# Mutating an antibody Fv against a carrier domain-containing protein

The target was a carrier domain-containing protein from Actinomycetes.

Target sequence: MCEPLTLDGVRAAVAELLYQEPSAVDDGADLLAEGLDSVRILSLVERWRQNGAQVSFLELAERPTVAAWWLLLSARLPGDDRG

Starting Fv, with heavy (H:) and light (L:) chains each numbered sequentially: VH: QVQLKQSGPGLVQPGGSLSITCTVSGFSLTDYSVHWVRQSPGKGLEWLGVILSGGSTEYNTPFTSRLSINKDNSKSQVFFKMNSLQSNDTAIYYCARTAGPIISLMGYWGQGTLVTVSA VL: DIQMTQSPVILSVSPGERVSFSCRASQSIVFYVHWYQQRTNGSPRLLIKYASTLVSGIPSRFSGSGSGTDFTLSINSVESEDIADYYCQQLYNLPLTFGAGTKLELK

In silico complex, binder last:
């Protein structure tokens, strides 16, 4: 079974790619302006798809913030009755 | 009301350059991406590239050496420029905005610009 | 590149009939398919997003289904205004790609 994707997991992945501590990640910051490029976004798409996420490159690139990415990813989690 | 209006039709000589301006209204280019698609009898609908809301671009690989997409957010204009046109570049060229804030659903299309490359 | 194969090339039906358009992807695209209508001399018009979600303002006679590689657009009772070309498009990977289209005509 794939591990559940979490907001903290999204922050950690972004922090890794930006060479930052997770606590330094601003969920509202424009990740392209912070230095995240197309290659790194594509690597996240591939990583998250391997974990079962339903995501595409353009979806991430359209609104490149941790908050927007989590909103997208959490709406699509398997068994999204989360209650 | 979301609208995309494209500059008028063009006749291009072989080897020449194509410039199309897509003027948008009813939304901000800082919030939405704009795609370019062309349509020809031989190849149908063909995605050319996108300029993202932040200004970054992605191009379809065959076009990377001769296509440039730029924009002016304050003028609500997107600029499409392609060089080295040949007869097989004859097509209707469209700009299109995404339907929603997150994804590349091409929900709002310009009227199209017929571009003819004279033989 | 992901290839999108539409069939048939032409559908000829009588008004009021149900019609279905087929689209097959060369690899799984989960639900990342959109359907467009294009009337003669018109721009493409988005009908269905994400395989099955009807776009606001599109008549309820249109529906979409499928996942993975096989997708279907349906019109449950064809009207004369539905004469057009219909295209599927994948949005799973760049480059974005379209099917070659299916022409709907009335007999």
């Amino acid at each position: 079974m794939c591990e559940p994707l979490t907001l903290d997991g999204v922050r950690a992945a972004v922090a890794e790619l930006l060479y930052q501590e997770p606590s330094a990640v601003d969920d509202g910051a424009d990740l392209l302006a912070e230095g995240l490029d197309s290659v790194r976004i594509l690597s996240l798409v591939e990583r998250w798809r391997q974990n079962g996420a339903q995501v595409s490159f353009l979806e991430l690139a359209e609104r490149p913030t941790v908050a927007a990415w989590w909103l997208l990813l959490s709406a699509r989690l398997p068994g999204d009755d989360r209650g | 009301q979301v609208q995309l209006k494209q500059s008028g039709p063009g006749l291009v000589q072989p080897g020449g350059s194509l410039s199309i301006t897509c003027t948008v209204s009813g939304f901000s280019l800082t919030d939405y991406s704009v795609h370019w698609v062309r349509q020809s009898p031989g190849k149908g609908l063909e995605w050319l590239g996108v300029i993202l809301s932040g200004g970054s671009t992605e191009y379809n690989t065959p076009f990377t050496s001769r296509l440039s997409i730029n924009k002016d957010n304050s003028k609500s204009q997107v600029f499409f420029k392609m060089n080295s046109l040949q007869s097989n570049d004859t097509a209707i060229y469209y700009c299109a905005r995404t339907a929603g804030p997150i994804i590349s659903l091409m929900g709002y299309w310009g009227q199209g610009t017929l571009v003819t490359v004279s033989a | 590149d992901i290839q999108m194969t539409q069939s048939p090339v032409i559908l000829s039906v009588s008004p009021g009939e149900r019609v279905s358009f087929s689209c097959r992807a060369s690899q799984s695209i989960v639900f990342y398919v959109h359907w467009y209508q294009q009337r003669t001399n018109g721009s493409p018009r988005l009908l269905i997003k994400y395989a099955s979600t009807l776009v606001s303002g599109i008549p309820s006679r249109f529906s979409g289904s499928g996942s993975g590689t096989d997708f279907t657009l349906s019109i449950n009772s064809v009207e004369s205004e539905d004469i057009a070309d219909y295209y599927c498009q994948q949005l799973y990977n760049l480059p974005l790609t379209f099917g070659a289209g299916t022409k709907l005509e009335l007999k």

All structures and effects on binding described here were computed rather than measured.

## Round 1: H:P101L, H:I103L, L:F31I and L:Y32A

Of the residues replaced, L:Tyr32 had hydrogen-bonded to the target's Glu59, Arg76 and the backbone of Gln54 and Val55, while lying against Val55, Ser56 and Glu59. L:Phe31 had rested on Gln54 and Arg76, H:Pro101 had grazed Glu62 and Arg63, and H:Ile103 had lacked a steady partner.

The mutations were predicted to render the binder far less sticky than the starting design. The variant could not be placed reliably, and the loss of the tyrosine's network was one plausible cause.

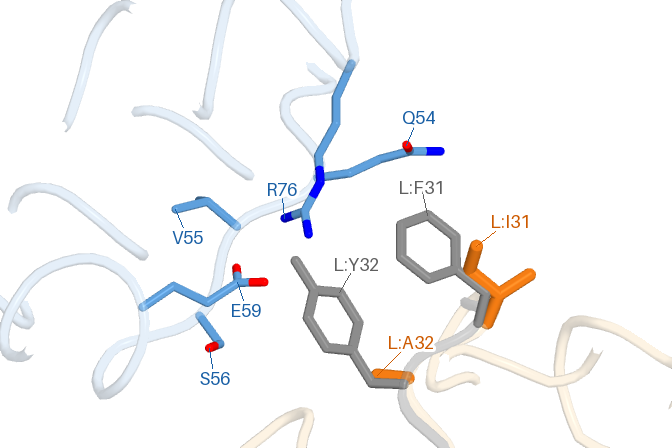
L:Y32A and L:F31I overlaid on the earlier pose, with old side chains gray, new ones orange, and target Gln54, Val55, Ser56, Glu59 and Arg76 blue. The close-ups each come from a single predicted structure, whose polar contacts are dashed; only those that persist from model to model count as bonds in the text.

## Round 2: H:Y32F, H:T98E, L:Y50N and L:L96K

L:Tyr50 had hydrogen-bonded to target Glu59, L:Leu96 had met Leu58, and H:Thr98 had brushed Glu62. H:Tyr32 had made no consistent contact.

For this variant, the modelled interface bound far worse, and its geometry was uncertain. A lysine beside hydrophobic Leu58 or a glutamate near acidic Glu62 could each have contributed.

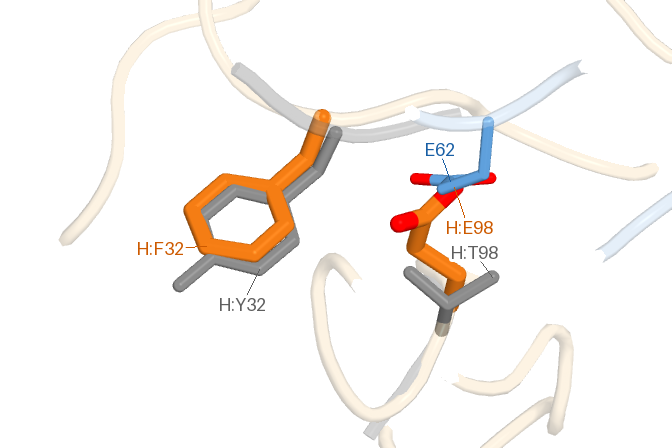
H:T98E and H:Y32F overlaid on the earlier pose, with target Glu62.

## Round 3: L:F31I

Isoleucine replaced the ring lying against target Gln54 and Arg76, this time alone. The predicted outcome, relative to the starting design, was a loss. No dependable pose emerged, but a branched side chain probably could not reproduce the ring's flat packing surface.

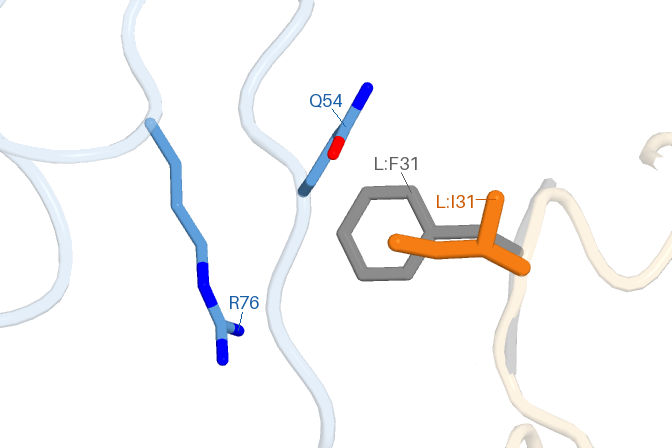
L:F31I with target Gln54 and Arg76.

## Round 4: H:E58L, H:I102L, L:Y50N and L:N93L

H:Glu58, L:Tyr50 and L:Asn93 had hydrogen-bonded to target Ser38, Glu59 and Arg49, respectively. H:Glu58 had also touched Phe57, and H:Ile102 had leaned on Leu72.

Together, the mutations made the binder much less sticky in the prediction and left its placement unresolved. Leucine side chains cannot hydrogen-bond, and asparagine is shorter than tyrosine, so several polar links may have failed at once.

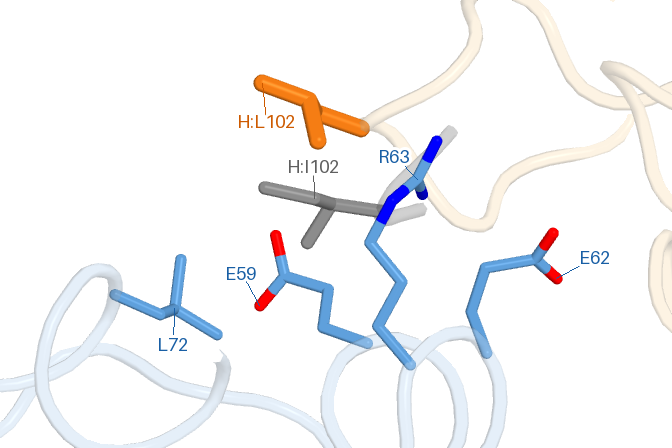
H:I102L with target Glu59, Glu62, Arg63 and Leu72.

## Round 5: L:Y32A

This mutation alone truncated the tyrosine that spanned target Gln54, Val55, Ser56, Glu59 and Arg76. The resulting interface was predicted to bind far worse. Although no trustworthy pose was obtained, the likely reason was that alanine offered neither a ring for packing nor a hydroxyl for hydrogen bonding.

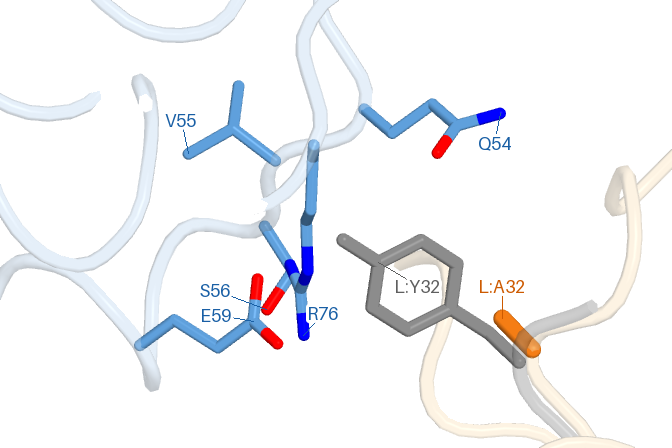
L:Y32A overlaid on the earlier pose, with target Gln54, Val55, Ser56, Glu59 and Arg76.

## Round 6: L:V30D

Aspartate replaced a valine that had rested against target Gln54. Against the starting design, the computed binding outcome was a gain.

L:Asp30 kept the packing and added a hydrogen bond to Gln54, while H:Ser104 gained contact with Glu62. A carboxylate can accept a hydrogen bond from glutamine's amide, which probably made it the better partner. The mutation was carried forward.

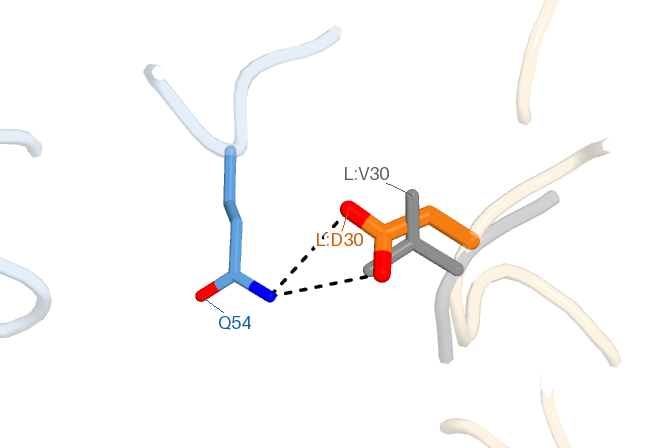
L:V30D with target Gln54.

## Round 7: H:L52P

Proline replaced a leucine that had sat against target Ala61. This was predicted to leave the binder far less sticky than the best design so far. The variant had no reliable placement, and proline may have both removed hydrophobic contact and distorted the CDR-H2 backbone.

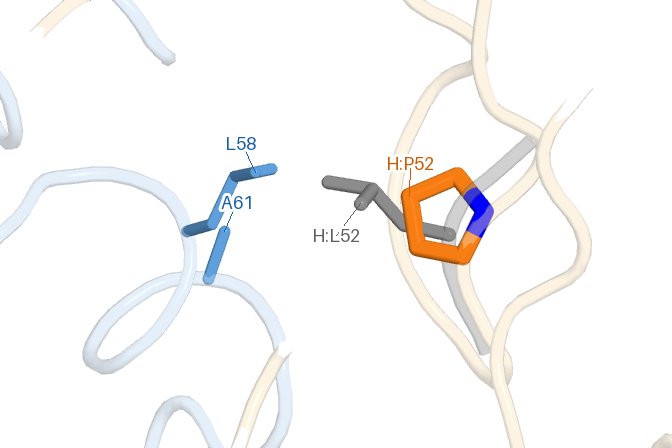
H:L52P with target Leu58 and Ala61.

## Round 8: L:F31H

The phenylalanine on target Gln54 and Arg76 became histidine. For this variant, the computed interface bound worse.

L:His31 only skimmed Gln54 and lost Arg76, although H:His35 gained contact with Leu58. Taken with the isoleucine result, this suggested a need for a large, nonpolar ring.

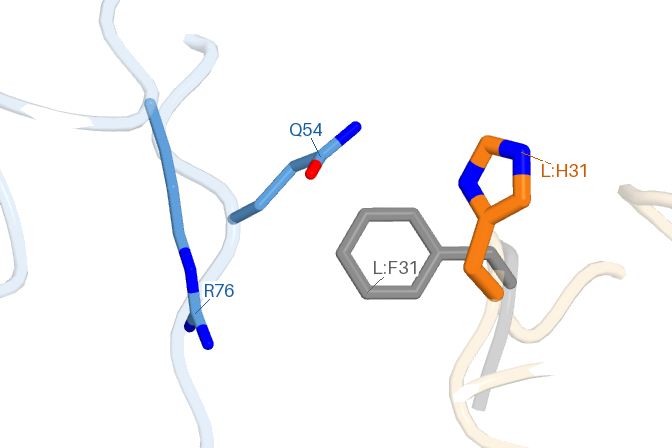
L:F31H with target Gln54 and Arg76.

## Round 9: H:S53T

Threonine replaced a serine in marginal contact with target Glu62. Compared with the best design so far, the predicted outcome was a wash, and serine stayed. The contact remained marginal, so the extra methyl group apparently added little, even though the H:Ser33 backbone gained a hydrogen bond to Glu62.

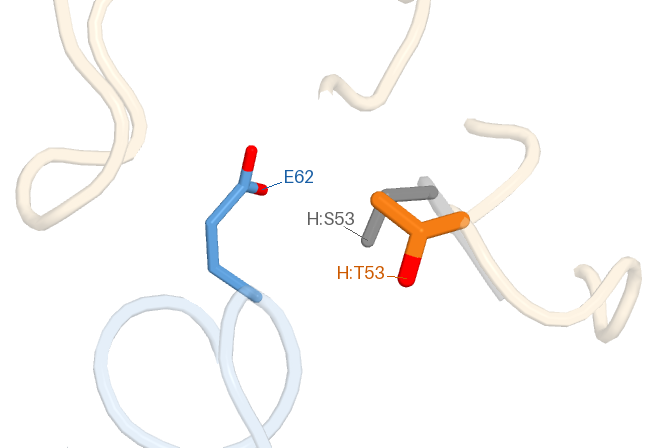
H:S53T with target Glu62.

## Round 10: H:T30S

Serine replaced a threonine without a stable target contact. The modelled binder became no more or less sticky, and the mutation was dropped. Serine likewise found no partner, which probably explained the indifference.

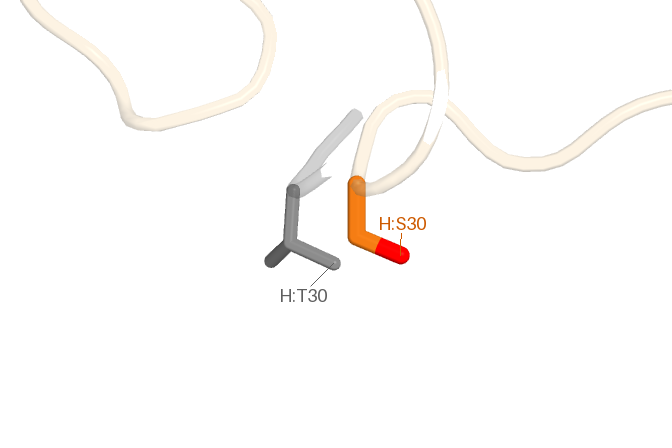
H:T30S, with no target residue near enough to draw.

## Round 11: H:I102D

H:Ile102, which now only grazed target Leu71, became aspartate. This variant's interface was predicted to bind better.

H:Asp102 formed a salt bridge with target Arg63, apparently trading an underused hydrophobic side chain for a complementary charge. It joined L:V30D in the best design so far.

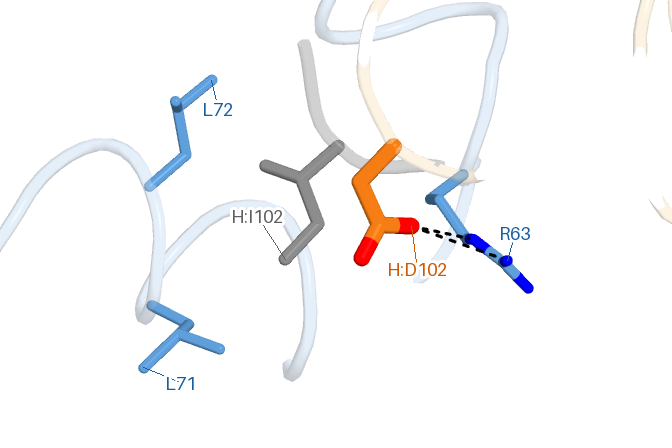
H:I102D with target Arg63, Leu71 and Leu72.

## Round 12: H:D102E, L:Y32R, L:L91I and L:Y92L

H:Asp102 had paired with target Arg63, and L:Tyr32 had engaged Val55, Ser56, Glu59 and Arg76. L:Leu91 had touched Leu58, while L:Tyr92 had held Arg49 through packing and a backbone hydrogen bond.

The predicted outcome was a large loss against the best design so far, with no credible pose. Arginine at L:32 may have broken the tyrosine's network and repelled Arg76, but its effect was not isolated.

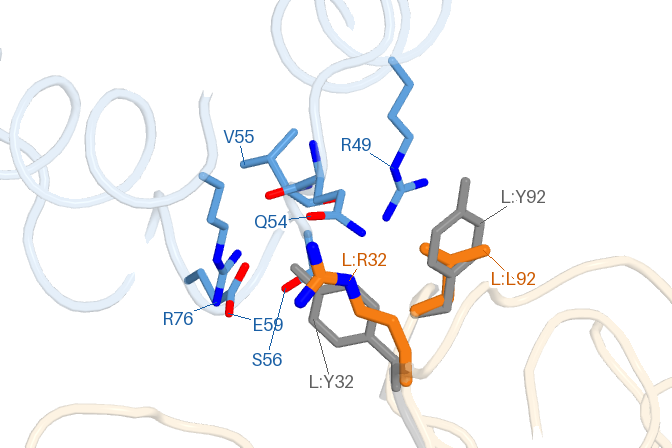
L:Y32R and L:Y92L overlaid on the earlier pose, with target Arg49, Gln54, Val55, Ser56, Glu59 and Arg76.

## Round 13: H:S56N, H:T98I, H:A99L and H:I103L

H:Ser56 had brushed target Leu32, and the other three residues had lacked steady contacts. The mutations rendered the binder stickier in the prediction, and all four were kept.

H:Leu99 now reached target Leu58, and H:Pro101 settled against Arg63. H:Asn56 still only brushed Leu32, while H:Ile98 and H:Leu103 found no lasting partners. Added hydrophobic burial or a reshaped CDR-H3 might explain the gain, but no single mutation could be credited.

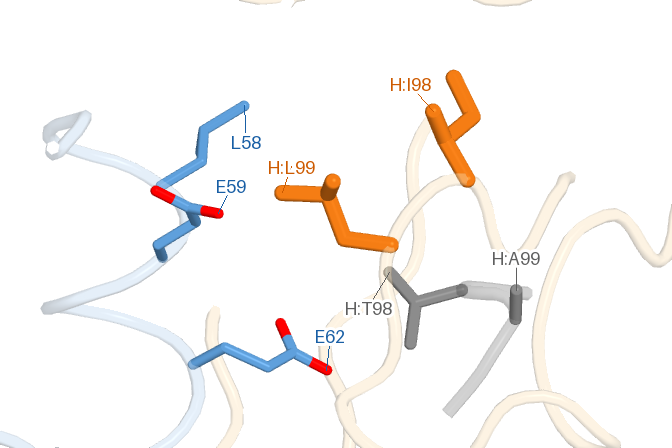
H:A99L and H:T98I, with the old binder overlaid on the new pose, beside target Leu58, Glu59 and Glu62.

## Round 14: H:S53F, L:Y50F, L:L94P and L:L96I

H:Ser53 had lightly touched target Ala61 and Glu62, and L:Tyr50 had hydrogen-bonded to Glu59. L:Leu94 had covered Phe57 and Leu58, and L:Leu96 had also met Leu58.

For this variant, the modelled interface bound far worse. H:Phe53 lay against target Asp30, Glu62 and Pro64, L:Ile96 retained Leu58, and H:Leu99 and H:Pro101 gained Glu59 and Glu62, respectively. However, L:Phe50 lost the hydrogen bond and L:Pro94 lost Leu58, which may have outweighed the added packing.

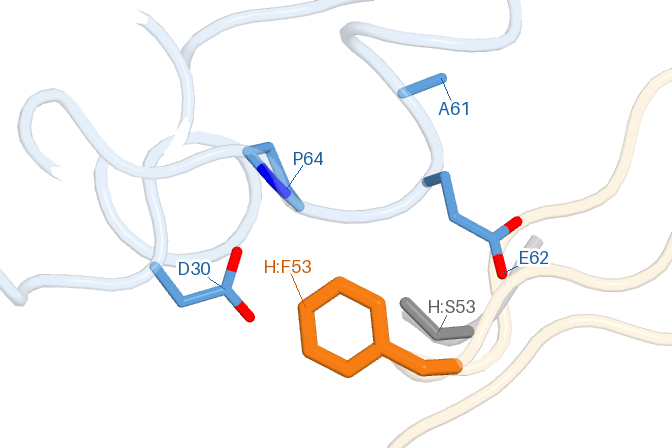
H:S53F with target Asp30, Ala61, Glu62 and Pro64.

## Round 15: L:Y92F

Phenylalanine replaced the tyrosine that had lain along target Arg49 and made a backbone hydrogen bond to it. Predicted binding was about level with the best design so far, so tyrosine stayed. Both interactions survived, and H:Leu99 gained contact with Glu59. The hydroxyl therefore seemed dispensable.

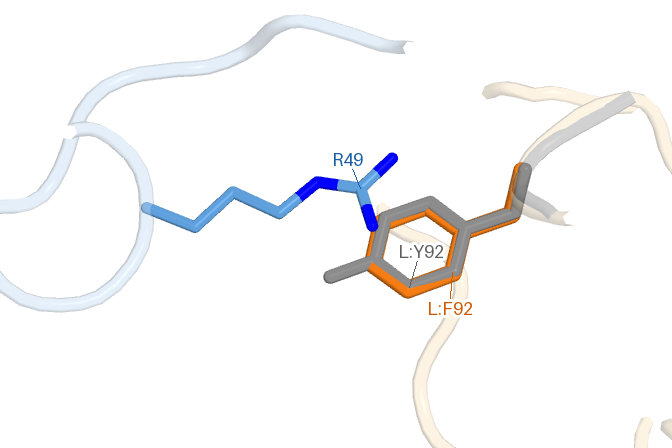
L:Y92F with target Arg49.

## Round 16: L:Y92I

The same tyrosine beside target Arg49 became isoleucine. This was predicted to make the binder far less sticky, and it was not kept.

The packing and backbone hydrogen bond both persisted, so the contacts did not explain the loss. Since phenylalanine was tolerated, a flat ring against the arginine may have mattered.

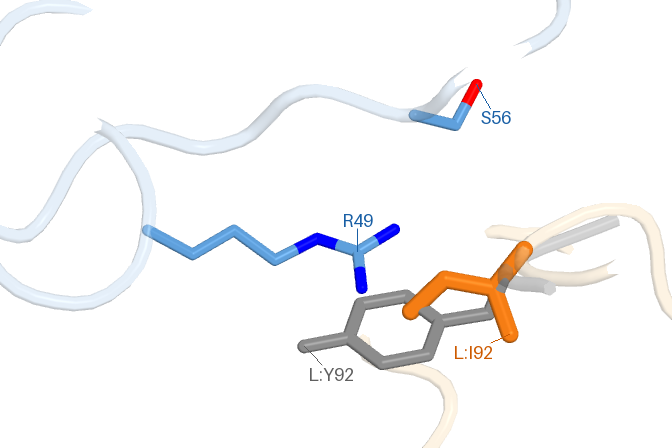
L:Y92I with target Arg49 and Ser56.

## The resulting design

The best design overall came from round 13 and carried L:V30D, H:S56N, H:T98I, H:A99L, H:I102D and H:I103L. It was predicted to bind far better than the start, with moderate confidence in its modelled interface.

Final sequence: VH: QVQLKQSGPGLVQPGGSLSITCTVSGFSLTDYSVHWVRQSPGKGLEWLGVILSGGNTEYNTPFTSRLSINKDNSKSQVFFKMNSLQSNDTAIYYCARILGPDLSLMGYWGQGTLVTVSA VL: DIQMTQSPVILSVSPGERVSFSCRASQSIDFYVHWYQQRTNGSPRLLIKYASTLVSGIPSRFSGSGSGTDFTLSINSVESEDIADYYCQQLYNLPLTFGAGTKLELK

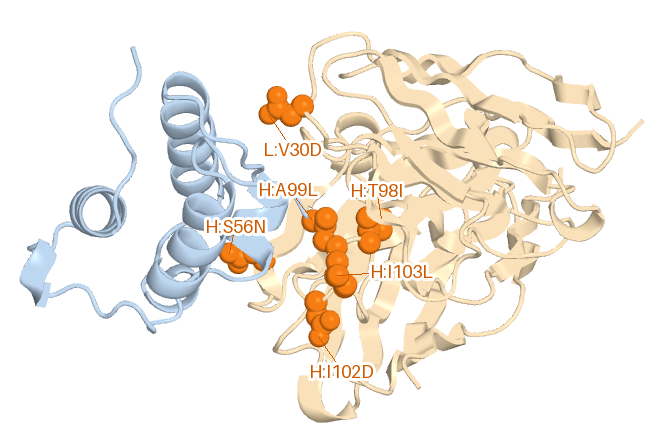
The whole final complex, with the target pale blue, the binder pale orange and the side chains that differ from the start as orange spheres.

## What the predictions favored

The predictions favored light-chain aromatics: tyrosine at L:32 for the network around target Glu59 and Arg76, phenylalanine at L:31 against Gln54 and Arg76, and either ring at L:92 against Arg49. Leucines at L:94, L:96, H:99 and H:52 covered the hydrophobic patch of Phe57, Leu58 and Ala61. Around it, L:Tyr50, L:Asn93, H:Ser33 and H:Glu58 supplied hydrogen bonds, although none was tested alone.

Aspartate was favored at L:30, near target Gln54, and at H:102, near Arg63. Neither contact appeared in the final model, so those explanations remained tentative. The changes to avoid were shrinking or removing the rings at L:31, L:32 and L:92, introducing proline at H:52 and, less certainly, stripping hydrogen-bonding groups or placing a charge against target Leu58.